# Side-chain swaps in a minibinder against MsrA

The target is the bacterial peptide methionine sulfoxide reductase MsrA.

Target sequence: MAMSFTNTINANNMSTEEKTIVLGGGCFWCIEAVFNMTKGVSSAVSGYAGGHTSDPSYQEVTTGSTGHAEVVKITYNPETISLEQILDIFFTIHDPTQLNRQGADIGTQYRSAIYYTNQEDMKIIDQVIEGLNASDQYDKKAVTEVKPLDRFYKAEVSHQDYYEKNEFAPYCSYVIKPKVRKFKTKYPDLKLK

Starting binder sequence: QETDYEAFSDDELEASLKRHVKQIHALFAEFTYPTGANEAEFQAELDEIQYNMGRIMAEQARR

Co-folded model of the target and the binder:
């Protein structure tokens, strides 16, 4: 009748260790879609961060006057997926070399951005960006904004889980599905389906 | 009276798709807090934009 005391002890330790990172890389529906299907990510929440106004709406952010980026708050289990792996996925599914835009989406709300919550993550972020800039993955250096997270504002309900709710819409087929395919092709061991 | 996407160049088709994406983002900005009265209008406009995107993508696939 052996009990799994080691599992109980490990479960207690693991229950205190989820981590958070906030990432912007164009339209947040795209980033959200990929991380919603990533092993080790317990939640991906679309929202706004990096600006100077409180409780912004989608309409206000779209004006460019709030300073906010479209972002996704990612909560993950570091025992299952590392921050390095999350950032590798992030830099694969968006172009970090485009200042205040992502492809055809022009505006400061679409900027490449990383907002971190602790100093240890900053070292990892710096190393990942240095490695990216030393590689030939992109022909220009990353212009990603890297700052401490001040405040995350959750976006409106209509924006949450957009890809899952609208998977076959032409918008999703044109804009989101190519990024999802790139993720699934490059990270087969990290996808949930 | 539909747009004749068969007459568009490859570049014009792609530019039109990008323009339709911007139209969808603008629509969500306009209807950030839709009332019940505006929900049908929002959906009709979204359906129209996506219908045309579907036609453009079908033409691209044919080429």
């Amino acid at each position: 009748m052996a009990m799994s005391f080691t599992n109980t002890i490990n479960a207690n330790n693991m229950s205190t260790e989820e981590k958070t990172i906030v990432l912007g890389g164009g339209c947040f529906w795209c980033i959200e879609a990929v991380f919603n299907m990533t092993k080790g990510v317990s939640s991906a929440v679309s929202g706004y961060a990096g600006g100077h106004t409180s409780d912004p709406s989608y309409q206000e952010v779209t004006t460019g006057s709030t300073g906010h980026a479209e972002v996704v708050k990612i909560t993950y289990n570091p025992e299952t997926i590392s921050l390095e792996q999350i950032l590798d996925i992030f830099f694969t599914i968006h172009d970090p070399t485009q200042l205040n835009r992502q492809g055809a989406d022009i505006g400061t709300q679409y900027r490449s951005a990383i907002y971190y919550t602790n100093q240890e993550d900053m070292k990892i972020i710096d190393q990942v960006i240095e490695g990216l800039n030393a590689s030939d993955q992109y022909d220009k250096k990353a212009v990603t904004e890297v700052k401490p997270l001040d405040r995350f504002y959750k976006a409106e309900v209509s924006h949450q889980d957009y890809y899952e709710k609208n998977e076959f819409a032409p918008y999703c087929s044109y804009v989101i599905k190519p990024k999802v395919r790139k993720f699934k092709t490059k990270y087969p061991d990290l996808k949930l389906k | 009276q539909e747009t004749d996407y068969e007459a568009f160049s490859d570049d014009e088709l792609e530019a039109s798709l990008k323009r339709h994406v911007k139209q969808i983002h603008a629509l969500f900005a306009e209807f950030t807090y839709p009332t019940g009265a505006n929900e049908a209008e929002f959906q009709a406009e979204l359906d129209e934009i996506q219908y045309n995107m579907g036609r453009i993508m079908a033409e691209q696939a044919r080429r």

All structures and binding effects described here were computed, not measured.

## Variant 1: H25S and F28M

H25S with F28M scored far below the starting design, the first incumbent. In binder helix 1, His25 had hydrogen-bonded to the target's Tyr110 and Tyr171, while Phe28 lay against its Trp29, Tyr58, His159 and Tyr162. The variant had no reliable placement on the target. Both swaps removed a ring from an aromatic surface, so either could have been responsible.

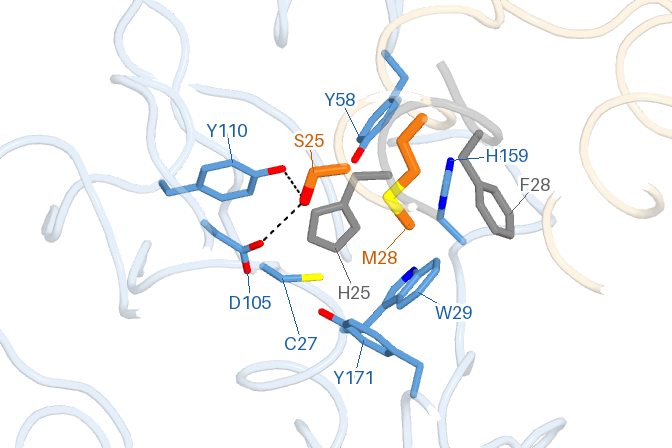
H25S and F28M near target Trp29, Tyr58, Tyr110 and Tyr171, with old side chains gray, new ones orange and target residues blue. Only one of the repeated predictions is pictured each time, with dashes for its possible hydrogen bonds; the discussion ignores those that don't recur across predictions.

## Variant 2: Y51D

Y51D was predicted to be neutral, and the incumbent stayed. Neither tyrosine nor aspartate at this helix 2 position touched the target consistently, which probably explains why so different a side chain was tolerated.

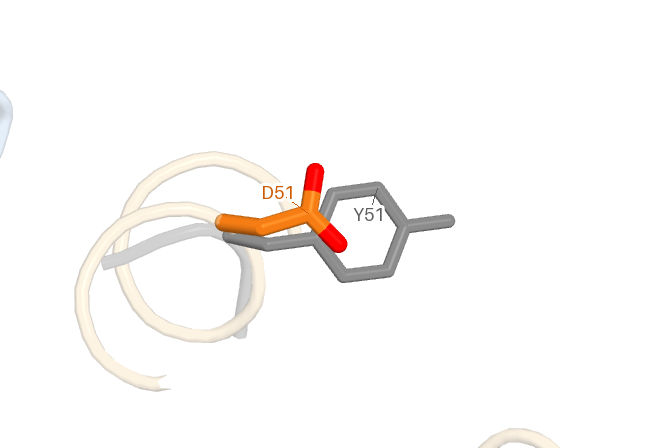
Y51D, with no target residue close enough to be drawn.

## Variant 3: E39R and Q50E

E39R with Q50E scored above the incumbent and replaced it. Both sit in helix 2, where position 39 had no lasting target contact before or after. Glu50 still rested on the target's Pro170 but lacked the hydrogen bond Gln50 had made to the target's Tyr171 backbone. These contacts did not explain the gain, and neither swap was tested alone.

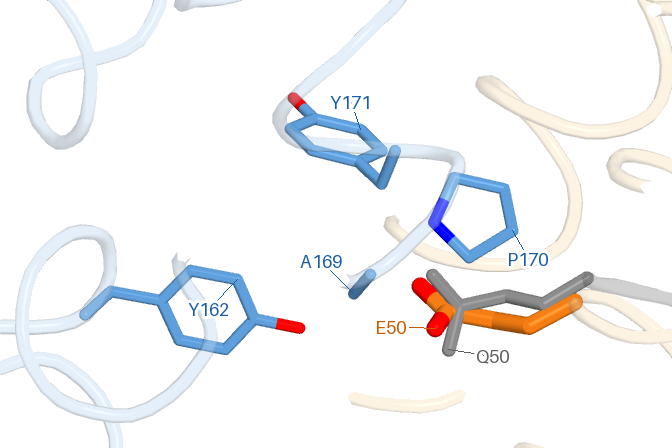
Q50E beside target Ala169, Pro170 and Tyr171.

## Variant 4: I24M and F28L

The pair I24M and F28L was predicted to be strongly deleterious. Binder Ile24, in helix 1, had packed against the target's Trp29 and Tyr171, next to Phe28. No dependable bound arrangement emerged. Both replacements were hydrophobic, suggesting that this patch needed a particular shape as well as nonpolar character.

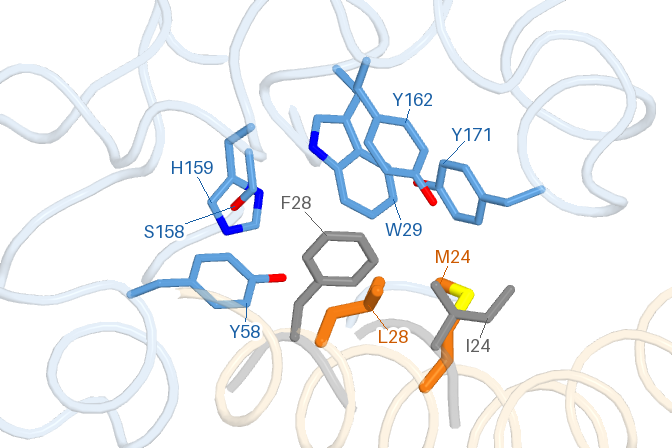
I24M and F28L among target Trp29, Tyr58, Tyr162 and Tyr171.

## Variant 5: T32Y and E50D

With T32Y and E50D, the design scored far below the incumbent. Thr32, in a binder loop, had touched the target's Glu156, and Glu50 its Pro170. The new complex could not be modelled with confidence. Tyrosine may have crowded the loop, or the shorter aspartate may have fallen short of the proline.

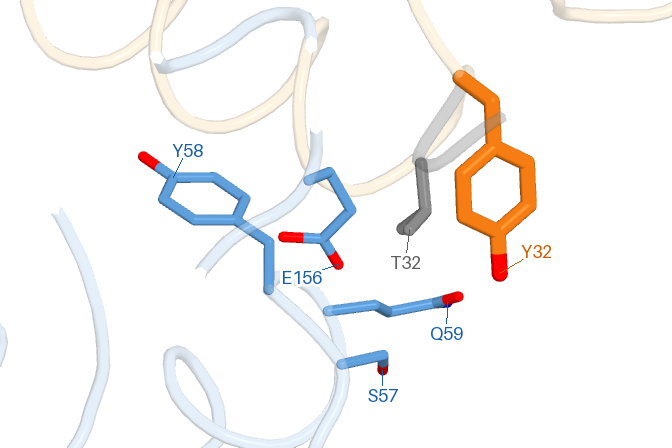
T32Y near target Ser57, Tyr58, Gln59 and Glu156.

## Variant 6: V21I

V21I alone was predicted to be highly deleterious. In helix 1, Val21 had nestled against the target's Tyr171, Tyr174 and Val175, whereas isoleucine kept only the tyrosines. Binder Glu14 stopped packing on Tyr174. Binder His25 traded its hydrogen bonds to Tyr110 and Tyr171 for bonds to target Tyr58 and Asp105, and touched target Cys27. One extra carbon apparently shifted the helix in a tight site.

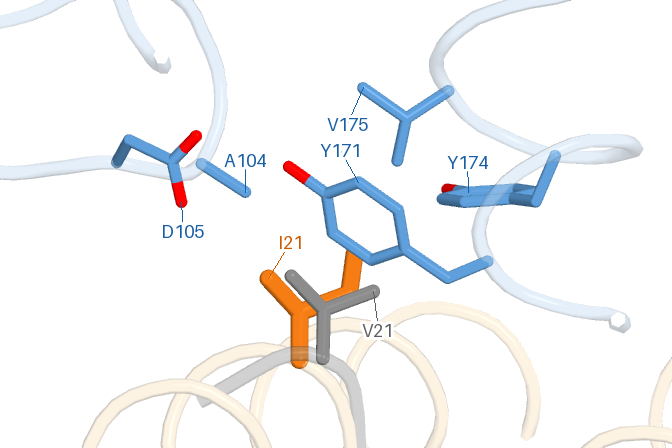
V21I beside target Tyr171, Tyr174 and Val175.

## Variant 7: F28M and M57K

Combining F28M and M57K gave a design that scored far below the incumbent. Met57, in binder helix 2, had covered the target's Pro170, Ser173 and Tyr174. The variant's position on the target was uncertain. Lysine brought charge to a largely nonpolar contact while position 28 lost its ring, and either could have hurt.

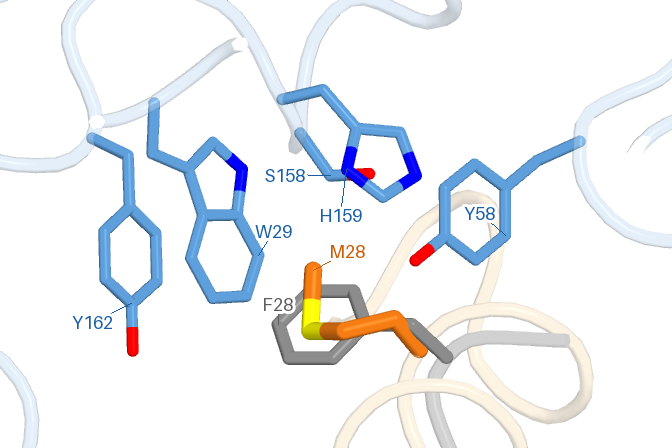
F28M among target Trp29, Tyr58, His159 and Tyr162.

## Variant 8: T3P, E50N and Y51R

T3P, E50N and Y51R together were predicted to be deleterious. Binder positions 3, in a loop, and 51 stayed free of steady target contacts. Asn50 kept Pro170 and hydrogen-bonded to the target's Tyr171 backbone, but binder Met53 lost its contact with Pro170. His25 again gave up target Tyr110 for Tyr58 and Cys27. The added bond evidently did not offset the other changes.

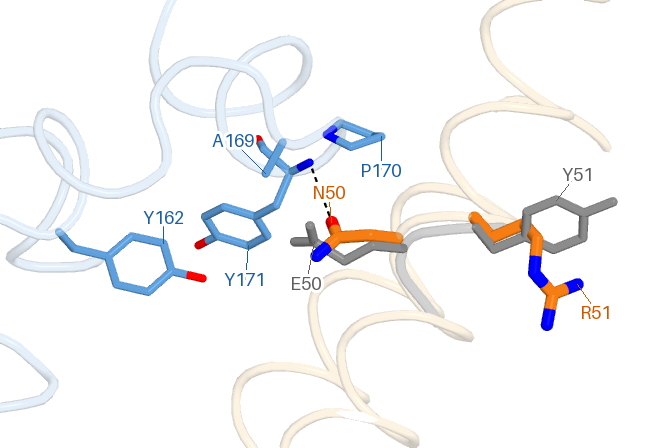
E50N and Y51R, with target Tyr162, Ala169, Pro170 and Tyr171.

## Variant 9: K22W, F28M and E50D

The set K22W, F28M and E50D scored far below the incumbent. Lys22, in binder helix 1, had only grazed the target's Ala104. No trustworthy complex was obtained. Tryptophan added bulk at the rim, but the other two swaps had already appeared in poorly scoring combinations, so its own effect remained unknown.

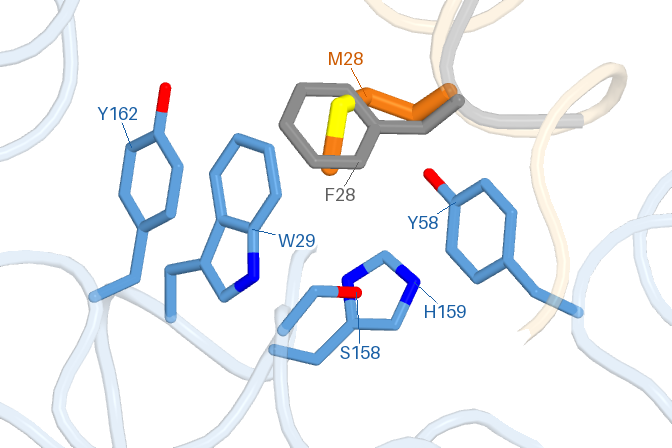
F28M near target Trp29, Tyr58, Ser158, His159 and Tyr162.

## Variant 10: E14L and M57F

For E14L with M57F, the predicted effect was strongly deleterious. Binder Glu14, in helix 1, had both packed against and hydrogen-bonded to the target's Tyr174, which Met57 also touched. The binder found no convincing placement. Leucine's side chain cannot make that bond, and a rigid phenyl ring may have fitted less readily than flexible methionine.

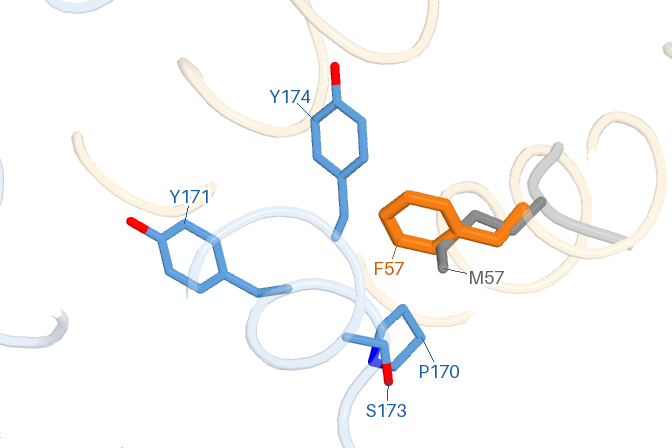
M57F laid onto the earlier design's pose, near target Pro170, Ser173 and Tyr174.

## Variant 11: I24A, A29L and M57L

I24A, A29L and M57L jointly scored far below the incumbent. Ala29, in binder helix 1, had sat against the target's Tyr58 and Gln59. With no reliable complex to inspect, a gap at position 24, crowding at 29 and a branched side chain at 57 were all plausible causes.

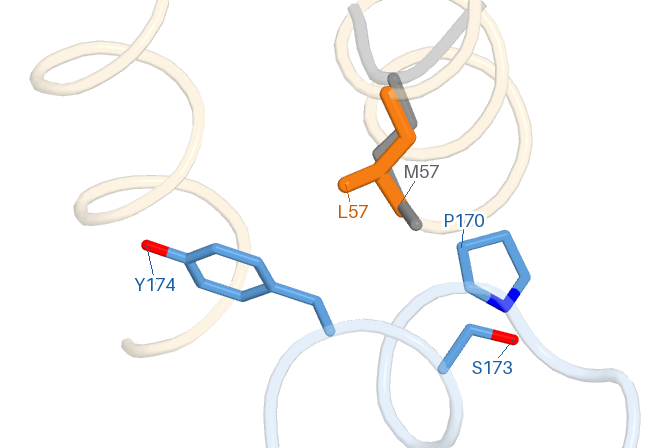
M57L laid onto the earlier design's pose, beside target Pro170, Ser173 and Tyr174.

## Variant 12: F28W

On its own, F28W was predicted to be highly deleterious. Tryptophan kept all of phenylalanine's partners and added the target's Ser158, while binder Ala29 reached target Thr62. However, His25 once more left target Tyr110 for Tyr58 and Cys27. The larger ring probably displaced its neighbours, a reminder that more contact need not mean a better fit.

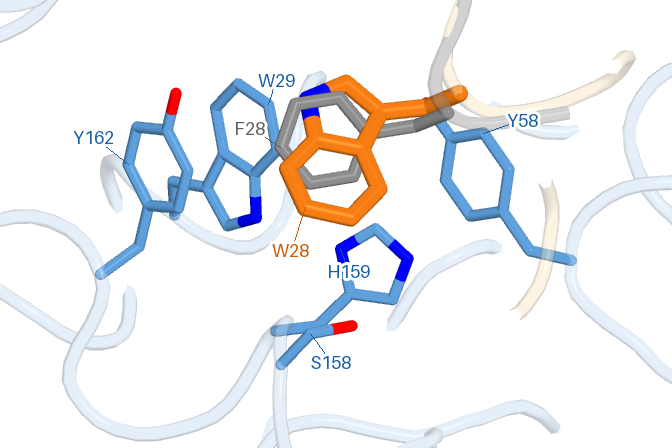
F28W among target Trp29, Tyr58, Ser158, His159 and Tyr162.

## Variant 13: V21I, H25F and E50M

A design carrying V21I, H25F and E50M scored far below the incumbent, and its placement was unresolved. Phenylalanine could not reproduce His25's hydrogen bonds to the target's tyrosines, and methionine removed the polar tip beside target Pro170. Since V21I alone had been very costly, the other swaps could not be judged separately.

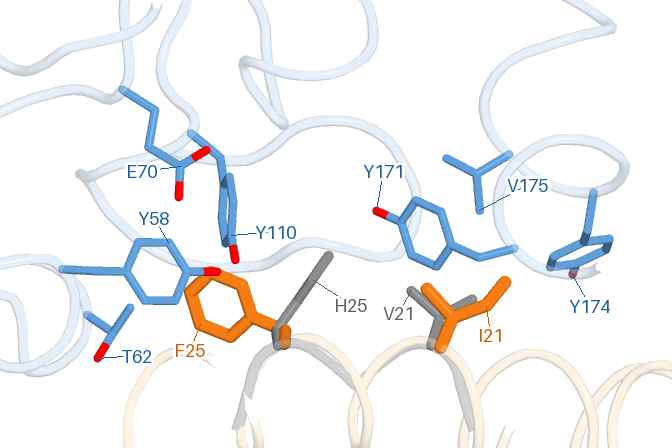
V21I and H25F laid onto the earlier design's pose, near target Tyr110, Tyr171, Tyr174 and Val175.

## Variant 14: P34L

P34L was predicted to be beneficial, and this design became the incumbent. Neither residue at this binder loop position held a steady target contact, but nearby Thr32 gained a hydrogen bond to the backbone of the target's Gln59. Removing proline's backbone constraint may have let the loop settle against the target.

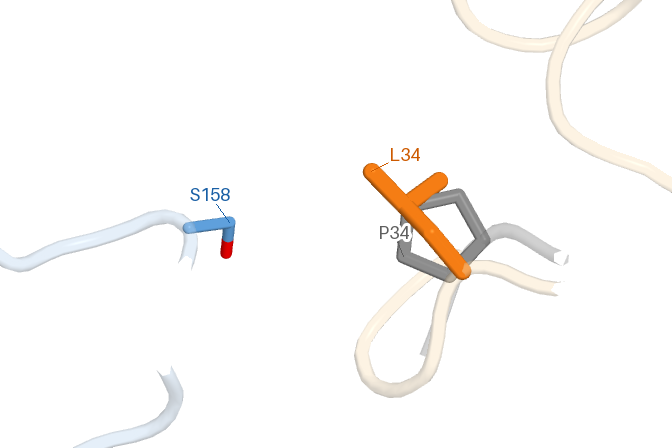
P34L near target Ser158.

## Variant 15: E2L, K18Q and E59V

E2L, K18Q and E59V together scored level with the incumbent and were not kept. Binder positions 2, in a loop, and 59, in helix 2, made no persistent target contact in either form. In helix 1, Gln18 leaned on the target's Ala104 as Lys18 had, suggesting that this contact did not need a positive charge.

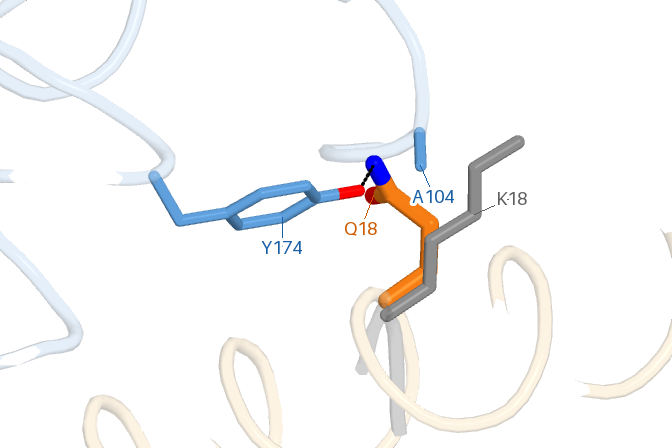
K18Q near target Ala104 and Tyr174.

## Variant 16: E2L

Tested alone, E2L was predicted to be neutral, leaving the incumbent in place. Neither glutamate nor leucine engaged the target from this spot near the binder's N-terminus, so the lost charge probably mattered little.

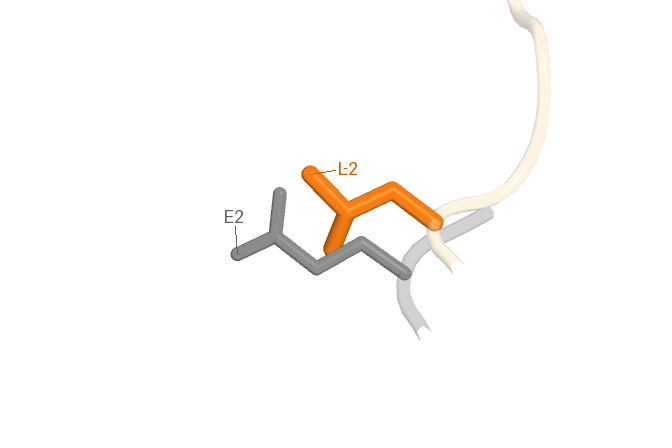
E2L, with no target residue within drawing range.

## Variant 17: E50N

E50N by itself scored below the incumbent. In that incumbent, Glu50 both touched the target's Pro170 and hydrogen-bonded to its Tyr171 backbone, whereas Asn50 kept only Pro170. Binder His25 lost its bonds to Tyr110 and Tyr171, instead bonding to target Asp105 and touching Cys27. Asparagine had made the backbone bond in variant 8 and still fared poorly, so the shared shift of His25 seemed the likelier explanation.

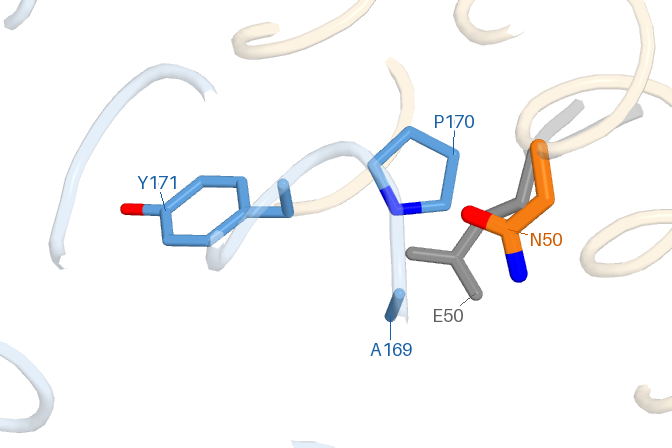
E50N beside target Ala169, Pro170 and Tyr171.

## Variant 18: E45R, Y51S and E59V

The combination of E45R, Y51S and E59V was predicted to be beneficial and became the incumbent. None of these helix 2 positions contacted the target steadily, before or after, but binder Glu50 now also packed against target Tyr171. The effect may have come indirectly, through helix position or surface charge, and no single swap could be credited.

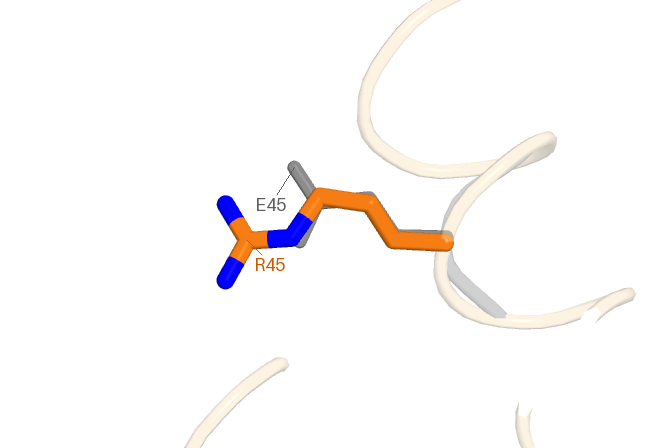
E45R, with no target residue near enough to be shown.

## The resulting design

Variant 18 was the overall best, carrying E39R, Q50E, P34L, E45R, Y51S and E59V. It scored far above the starting design, and its interface was predicted with confidence.

Final binder sequence: QETDYEAFSDDELEASLKRHVKQIHALFAEFTYLTGANRAEFQARLDEIESNMGRIMAVQARR

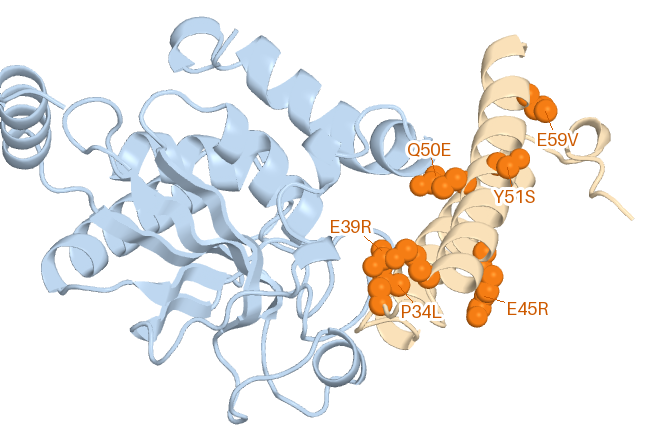
The whole final complex, with the target pale blue, the binder pale orange and side chains that differ from the start as orange spheres.

## What the predictions favor

The predictions favored a closely fitted helix 1 on the target's aromatic surface. Binder position 21 suited valine against Tyr171, Tyr174 and Val175, and position 28 suited phenylalanine among Trp29, Tyr58, His159 and Tyr162. Enlarging either was very costly. Histidine at 25 was best left bonded to the target's Tyr110 and Tyr171, since every modelled shift away from Tyr110 accompanied a poorer outcome.

Binder Glu14, Ile24, Ala29 and Met57 also looked worth keeping, though they were changed only in combinations. Met53, never swapped, joined Met57 in covering the target's Pro170 and Tyr174. At binder position 50, glutamate was preferred to the shorter asparagine, and in the loop, leucine at 34 was preferred to proline, with Thr32 reaching the target's Gln59 backbone.

Overall, the predictions favored refining the loop and the non-contacting positions of helix 2, while avoiding added bulk, lost rings or lost hydrogen bonds in the core of the interface.